The target was a transcriptional antiterminator from Chitinibacteraceae, or possibly one domain of it.

Target sequence: MTDYSPISCELHDYLEIACMHRYPLLVERREAPDCLGVALDVFGRHGGEYLRLSTRDGVLDVRLDNLVAITPTEEQARFGRVEYRI

Starting nanobody, numbered sequentially along the chain: DVQLVESGGGLVQAGGSLRVSCAASGRTSSIIAIGWFRQAPGKEREFVAAIIWSIGKTYYADSVKGRFTISRDSAKNTVYLQMNSLKPEDTAVYYCAAGTSFTESAGNNPGDYDYWGQGTQVTVSS

Co-folded model of the target and the binder:
């Protein structure tokens, strides 16, 4: 298990906005393929913070320090591509 | 429902170029992604390229990177696959597909696509 590194409050706010609006997101991840899912929740769990996505294969939880970027795929989304730490 | 119609297939010499088109109609607002797949005789359907409809993010199979370009004309609800430097192994029926969701592998799994076109034959002669 690797140490978790928190993201900034500003970057966290974009995730909360996405969950509030239930945006479908393109999620770019470290060392994993991009995925698409509807933002459901951002939550803390023992060992880190997670973004919960609804995908075709069910619920996927992505630890926030594995995010490279998120991009809402909805045309009227309130933000575009947001990069997270590399 | 979404309807997809491919066009532009044909016979081309190795090293040549061809552009195939996928025209979408019906409930096109539900489309998240358009993908191109291909199937040669006796082989499984293979991912070629995909584009995320609203944001234009593209993905390519390694076998076509640098040679094929997927693009979109939102005014016409049409997706194009420009195929350059064609090889005999590119010979296949090319299928356009539309999806409303992805799994953990954005765009490259045919099971993630809900609507399919009829296919267009591309034949590359040596």
């Amino acid at each position: 298990m690797t140490d978790y590194s928190p993201i900034s409050c500003e970057l966290h706010d974009y995730l909360e906005i996405a969950c509030m609006h239930r945006y479908p997101l393109l999620v770019e991840r470290r060392e994993a393929p991009d995925c698409l899912g509807v933002a459901l929740d951002v939550f803390g769990r023992h060992g880190g913070e997670y973004l919960r996505l609804s995908t075709r294969d069910g619920v996927l939880d992505v630890r926030l320090d594995n995010l490279v970027a998120i991009t809402p795929t909805e045309e009227q989304a309130r933000f575009g591509r947001v990069e997270y730490r590399i | 429902d979404v309807q997809l119609v491919e066009s532009g297939g044909g016979l081309v010499q190795a090293g040549g170029s061809l552009r195939v088109s996928c025209a979408a109609s019906g409930r096109t607002s539900s489309i998240i992604a358009i993908g191109w797949f291909r199937q040669a005789p006796g082989k499984e359907r293979e991912f070629v390229a995909a584009i995320i409809w609203s944001i234009g993010k593209t993905y390519y199979a390694d076998s076509v990177k640098g040679r094929f370009t997927i693009s979109r004309d939102s005014a016409k609800n049409t997706v194009y696959l420009q195929m350059n430097s064609l090889k005999p192994e590119d010979t296949a029926v090319y299928y356009c597909a539309a999806g409303t969701s992805f799994t953990e592998s954005a765009g490259n799994n045919p099971g993630d696509y809900d609507y399919w076109g009829q296919g267009t034959q591309v034949t590359v002669s040596s």

Nothing here was measured, and all structures and effects on binding came from computational prediction.

The first variant carried D114Y, in CDR3 of the nanobody. In the starting design, which served as the parent sequence, D114 formed a salt bridge with R56 in a loop of the target. Predicted binding went down with this substitution. The model could not place the variant on the target with confidence, so its contacts could not be read. Tyrosine can stack against an arginine but cannot balance its charge, and losing the ion pair was the likely cost. D114 was kept.

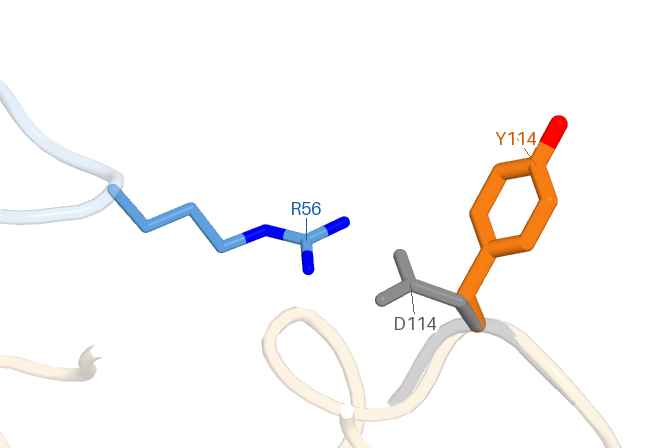
D114Y laid onto the parent's pose near target R56, with the old side chain in gray, the new one in orange and target residues in blue. These views use one predicted model apiece and draw its polar contacts as dashes; the text follows the consensus of the predictions, so the two can differ.

I52H changed a CDR2 isoleucine that packed against the target's T73. Computed affinity for the target worsened, and no reliable binding pose emerged. Isoleucine is a compact, branched hydrocarbon, whereas histidine is a flat ring whose nitrogens need hydrogen-bond partners. Either the shape or the polarity may have suited this spot poorly. The parent sequence stayed as it was.

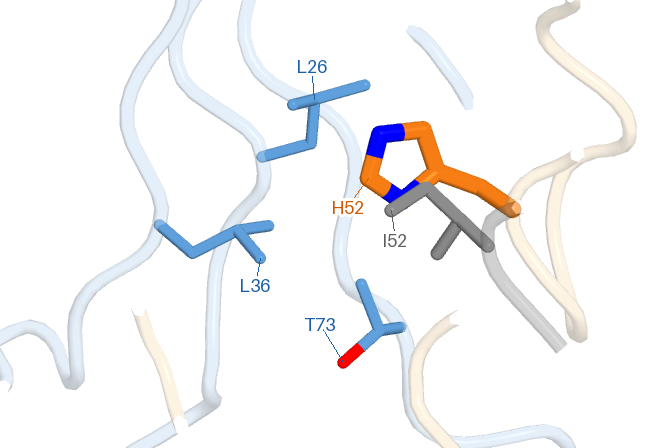
I52H with target residues L26, L36 and T73.

I32Q lay in CDR1, where the isoleucine rested against L36 on a strand of the target. The variant behaved as a weaker binder in the prediction and was dropped. Its position on the target was uncertain. A leucine side chain offers nothing to the amide of glutamine, so the substitution probably traded a nonpolar contact for a polar group with no partner.

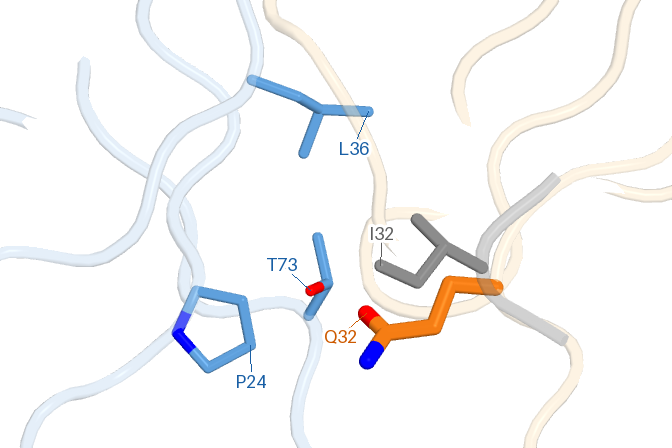
I32Q laid onto the parent's pose, with target residues P24, L36 and T73.

Y59H replaced a CDR2 tyrosine that both packed against the target's D34 and hydrogen-bonded to it. The substitution seemed to hurt predicted binding, and the model gave no dependable complex. Histidine can also donate a hydrogen bond, but it is shorter than tyrosine and may not have reached the aspartate from the same backbone position. Y59 remained.

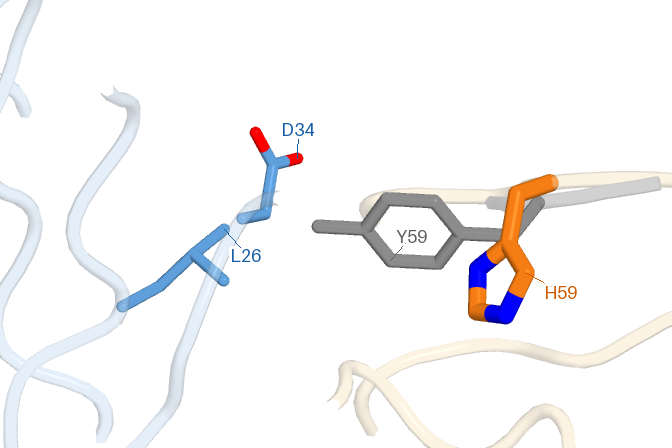
Y59H with target residues L26 and D34.

K57L altered a CDR2 lysine whose contact was with the target's L26. Modelled binding fell, and the variant had no well-defined pose. The parent's contacts did not explain this, since leucine against leucine would ordinarily be a reasonable match. The acidic target residues E28 and D34 lay nearby, however, so the positive charge may have mattered even without a steady salt bridge. The lysine was retained.

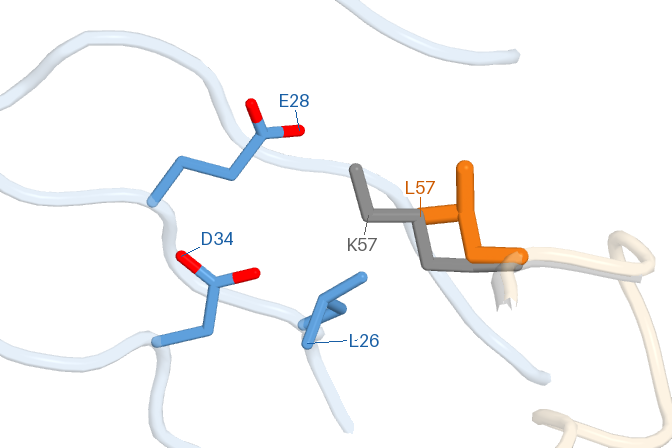
K57L laid onto the parent's pose, with target residues L26, E28 and D34.

T103R changed a CDR3 threonine that packed against the target's R56. Predicted affinity was maintained at about the parent's level. The new arginine lay against the target's D57 and formed a salt bridge with it, in place of the contact with R56. Exposed ion pairs often yield little, because both charges give up water and a long side chain loses freedom, and that may have been the case here. The substitution was not carried forward.

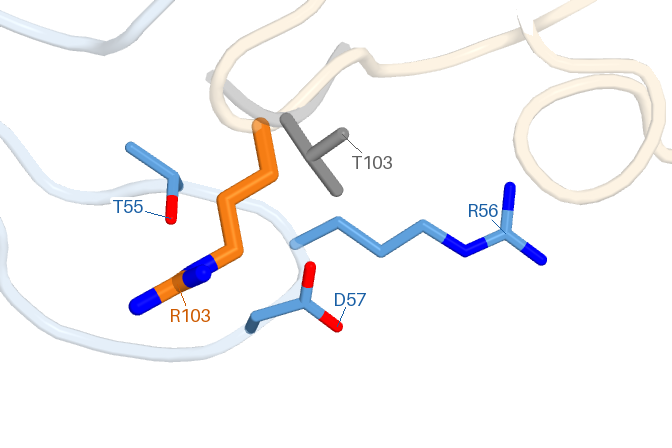
T103R with target residues T55, R56 and D57.

T103V replaced the same threonine, still packed against target R56 in the parent sequence. This variant behaved as a greatly improved binder in the model and became the new parent. The backbone of V103 hydrogen-bonded to the backbone of target L36. Elsewhere, the nanobody's K57 gained a salt bridge with target E28 and its S105 packed against target P33, while its I32 lost contact with L36 and its D112 lost a backbone hydrogen bond to R56.

Valine has nearly the shape of threonine, with a methyl group in place of the hydroxyl. Since the new bond came from the main chain, the side chain probably acted indirectly. A nonpolar, β-branched residue may have helped CDR3 settle against the target strand in a way that neither threonine nor arginine did, shifting other contacts as it did so.

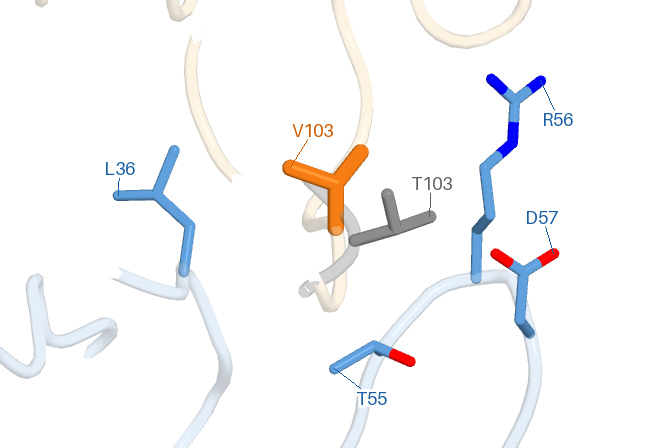
T103V with target residues L36, T55, R56 and D57.

I52M was made on this new parent, in which the nanobody's I52 only grazed target L36. The substitution seemed to hurt predicted binding severely and was discarded. No trustworthy pose was found. So slight a contact could hardly account for so large a loss. Methionine is nonpolar but, like the histidine tried earlier, has no branch at the β-carbon, which suggested that this position needed a particular shape, perhaps to support the neighboring loops.

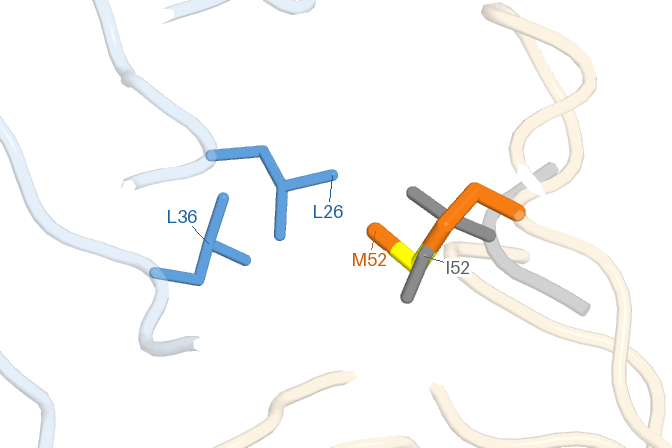
I52M with target residues L26 and L36.

K57H changed the CDR2 lysine, which by now both packed against target L26 and formed a salt bridge with target E28. Computed binding dropped sharply, and the model could not settle on a complex. Histidine is shorter than lysine and mostly uncharged at neutral pH, so it would be a poor partner for the glutamate. Together with K57L, this pointed to a need for a long, positively charged side chain. The parent sequence was unchanged.

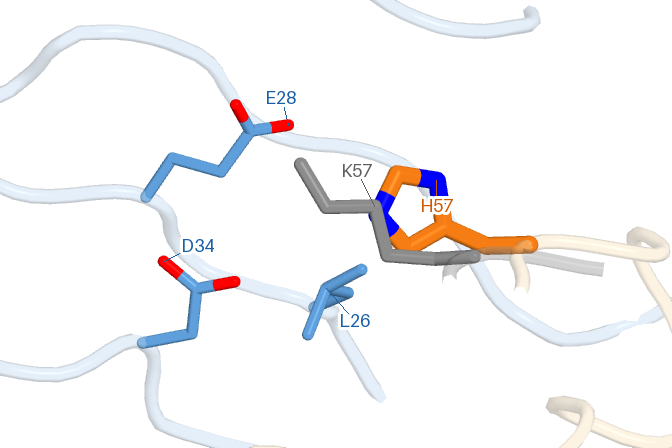
K57H with target residues L26, E28 and D34.

I55D replaced a CDR2 isoleucine that packed against L26, T71 and T73 of the target. Predicted affinity worsened greatly, and the variant could not be positioned reliably. The leucine and the methyl groups of the two threonines offered a largely nonpolar surface. Aspartate would cover less of it and would have to shed water with no opposite charge to compensate, which probably explained the loss. I55 was kept.

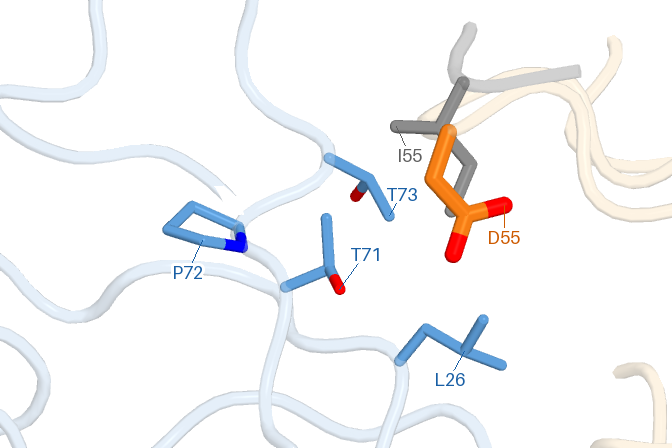
I55D laid onto the parent's pose, with target residues L26, T71, P72 and T73.

F102W enlarged a CDR3 phenylalanine that sat against the target's P24, L36, G37 and V38, while its backbone hydrogen-bonded to that of target R56. The variant was predicted to be a badly compromised binder and was set aside. It had no convincing pose. Tryptophan preserves aromatic character, but its double ring may have been too bulky for a patch that phenylalanine already fitted closely.

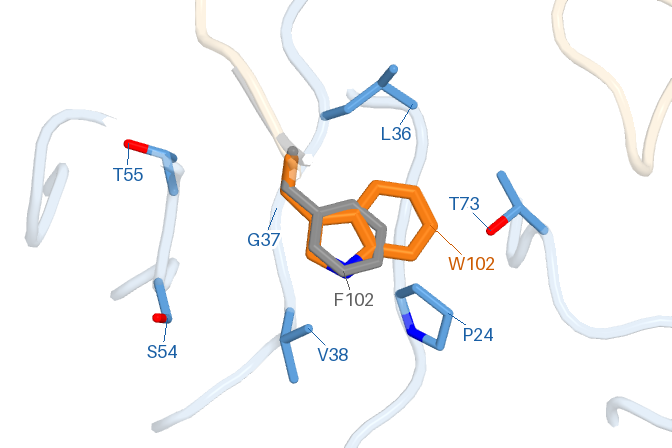
F102W with target residues P24, L36, G37, V38, S54, T55 and T73.

F102H put a smaller ring in place of the same phenylalanine, with its contacts from target P24 and L36 to V38 and its backbone bond to R56. This seemed to do great harm to modelled binding, and again the pose was unresolved. Histidine would cover less of the nonpolar patch and bring polar nitrogens into it. With both a larger and a smaller ring faring poorly, the site appeared to favor the size and pure hydrocarbon character of phenylalanine, which stayed in the parent sequence.

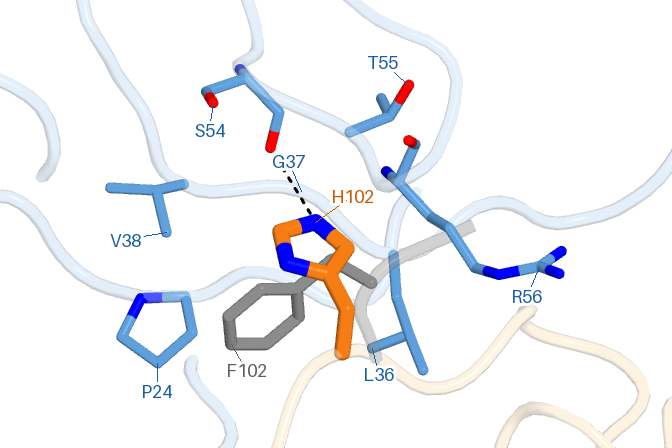
F102H with target residues P24, L36, G37, V38, S54, T55 and R56.

A106V changed a CDR3 alanine that packed against target D34 and L36 and shared a backbone hydrogen bond with D34. Predicted binding went up. Valine preserved all of these contacts and added packing against target C35. Its two extra methyl groups probably filled spare room along the target strand without disturbing the main-chain pairing. A106V joined T103V in the parent sequence.

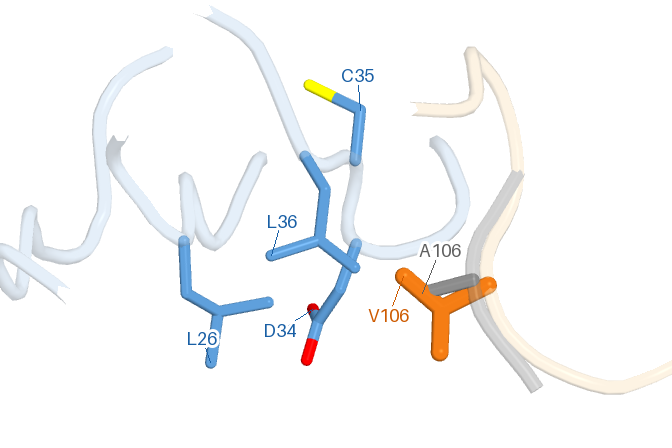
A106V with target residues L26, D34, C35 and L36.

I52V shortened the CDR2 isoleucine, which was still only in marginal contact with target L36. Computed affinity was essentially maintained. The valine packed against L36, though this brought no clear benefit. Unlike histidine and methionine, valine shares isoleucine's β-branch, supporting the idea that a compact, branched hydrocarbon was what the position needed. The parent kept I52.

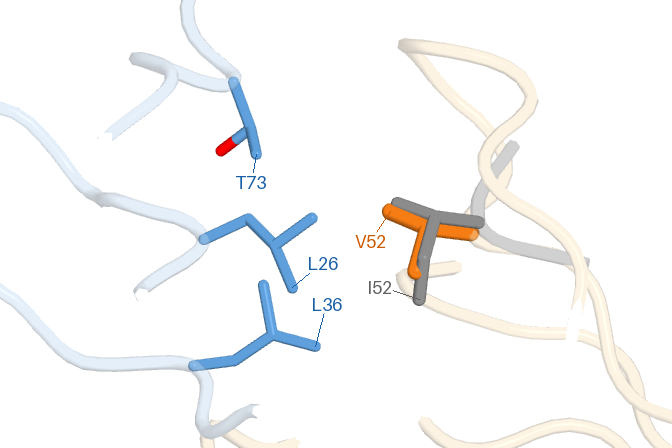
I52V with target residues L26, L36 and T73.

K57R replaced the CDR2 lysine, which in the current parent packed against target L26 and formed salt bridges with both E28 and D34. The variant behaved in the model as a binder roughly equivalent to the parent. Arginine kept those interactions and added packing against E28, but it also came close to the like charge of target R81, which may have offset any gain. Of the replacements tried here, only this one preserved length and charge, and only this one was tolerated. Lysine was left in place.

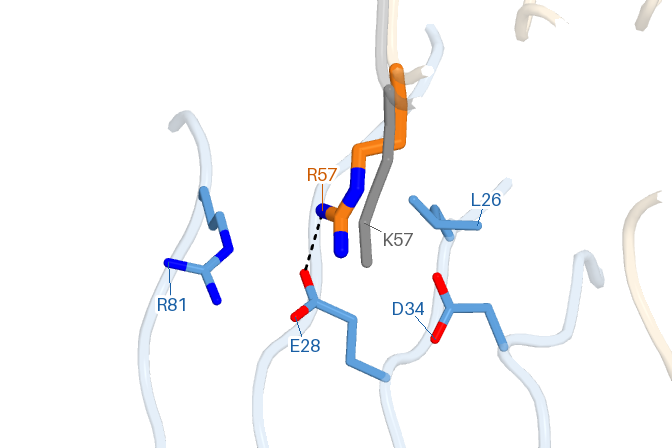
K57R with target residues L26, E28, D34 and R81.

S54V changed the nanobody's S54, a CDR2 serine that hydrogen-bonded to the backbone of target T73. The substitution seemed neutral for predicted binding. Valine has no hydroxyl to make that bond and instead packed against target T73 and E75. The added packing may have roughly repaid the lost bond, leaving no reason to change the parent sequence.

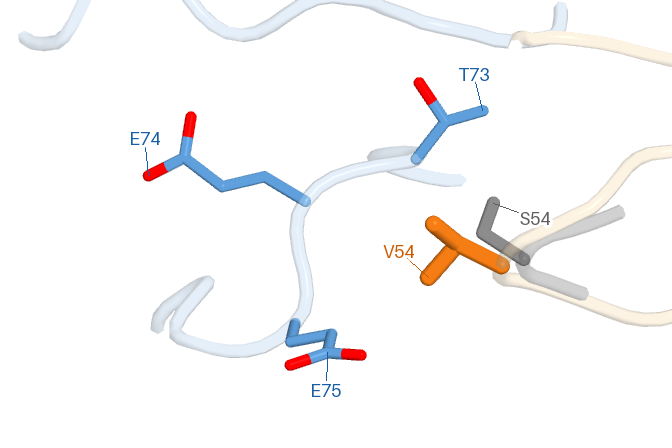
S54V in the nanobody, with target residues T73, E74 and E75.

G99L added a side chain near the start of CDR3, where the glycine had no consistent contact with the target. Modelled binding rose, and the substitution was carried forward with T103V and A106V. The leucine only brushed target L36, but the nanobody's I32 regained its packing against that residue. The benefit may therefore have been largely indirect, with leucine restraining a flexible stretch of backbone or bracing the nonpolar residues around L36.

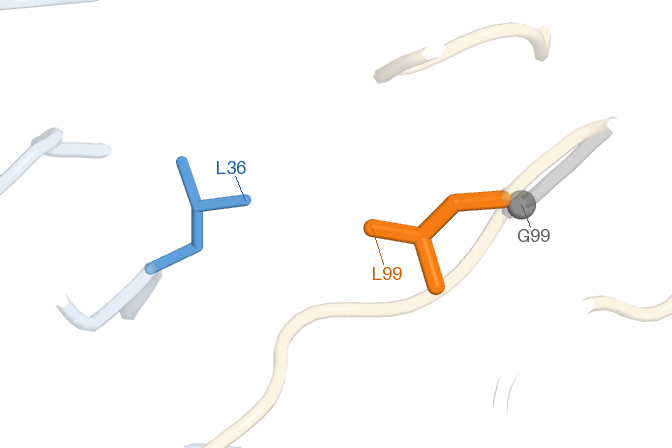
G99L with target residue L36.

I32L changed the CDR1 isoleucine, now packed against target L36 once more. Predicted affinity improved, and the variant became the parent sequence. L32 itself touched L36 only lightly, while the nanobody's I52 gained packing against target L26. These contacts did not fully explain the gain. Leucine stayed nonpolar where the earlier glutamine had not, and its different branching may have let CDR1 and CDR2 sit more comfortably against the target.

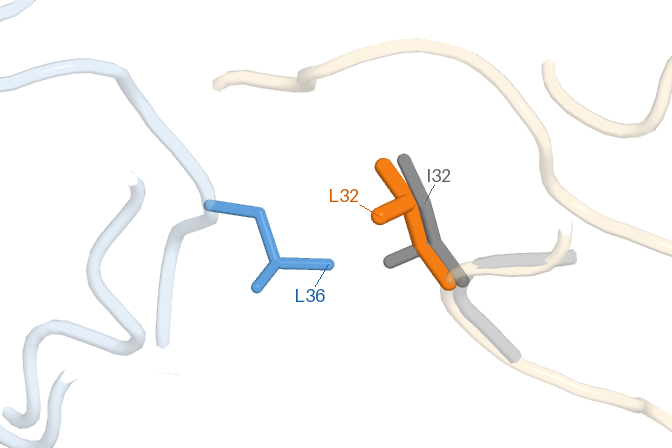
I32L with target residue L36.

The best design overall was I32L+G99L+T103V+A106V. It was predicted to bind far better than the starting nanobody, and its interface was modelled with confidence.

Final sequence: DVQLVESGGGLVQAGGSLRVSCAASGRTSSILAIGWFRQAPGKEREFVAAIIWSIGKTYYADSVKGRFTISRDSAKNTVYLQMNSLKPEDTAVYYCAALTSFVESVGNNPGDYDYWGQGTQVTVSS

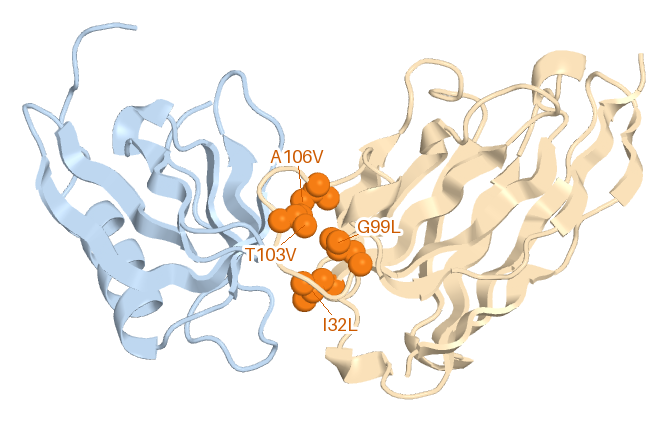
The whole final complex, with the target in pale blue, the nanobody in pale orange and the side chains that differ from the start as orange spheres.

The predictions favored a binder that laid CDR3 along the target from P33 to V38. Nanobody V103 and V106 made backbone hydrogen bonds to target L36 and D34, and valine was the best residue tried at both positions. F102 covered target P24, L36, G37, V38 and T55, and neither tryptophan nor histidine could stand in for it. Nearby, leucine was favored at nanobody positions 32 and 99 despite little direct contact. In CDR2, position 55 called for a nonpolar side chain against target L26, T71 and T73, and position 52 for isoleucine or valine.

Around this nonpolar core, the predictions favored matched polar partners: lysine or arginine at nanobody position 57 for target E28 and D34, tyrosine at 59 for D34, and aspartate at 114 for R56. In the final model the nanobody's S101 and D112 also engaged R56, though neither was varied. Position 54 accepted serine or valine. The changes to avoid were polar or charged groups at nanobody positions 32, 52, 55 and 102, a longer side chain at 52 or a bulkier one at 102, histidine in place of Y59, and loss of the charge at 57 or 114.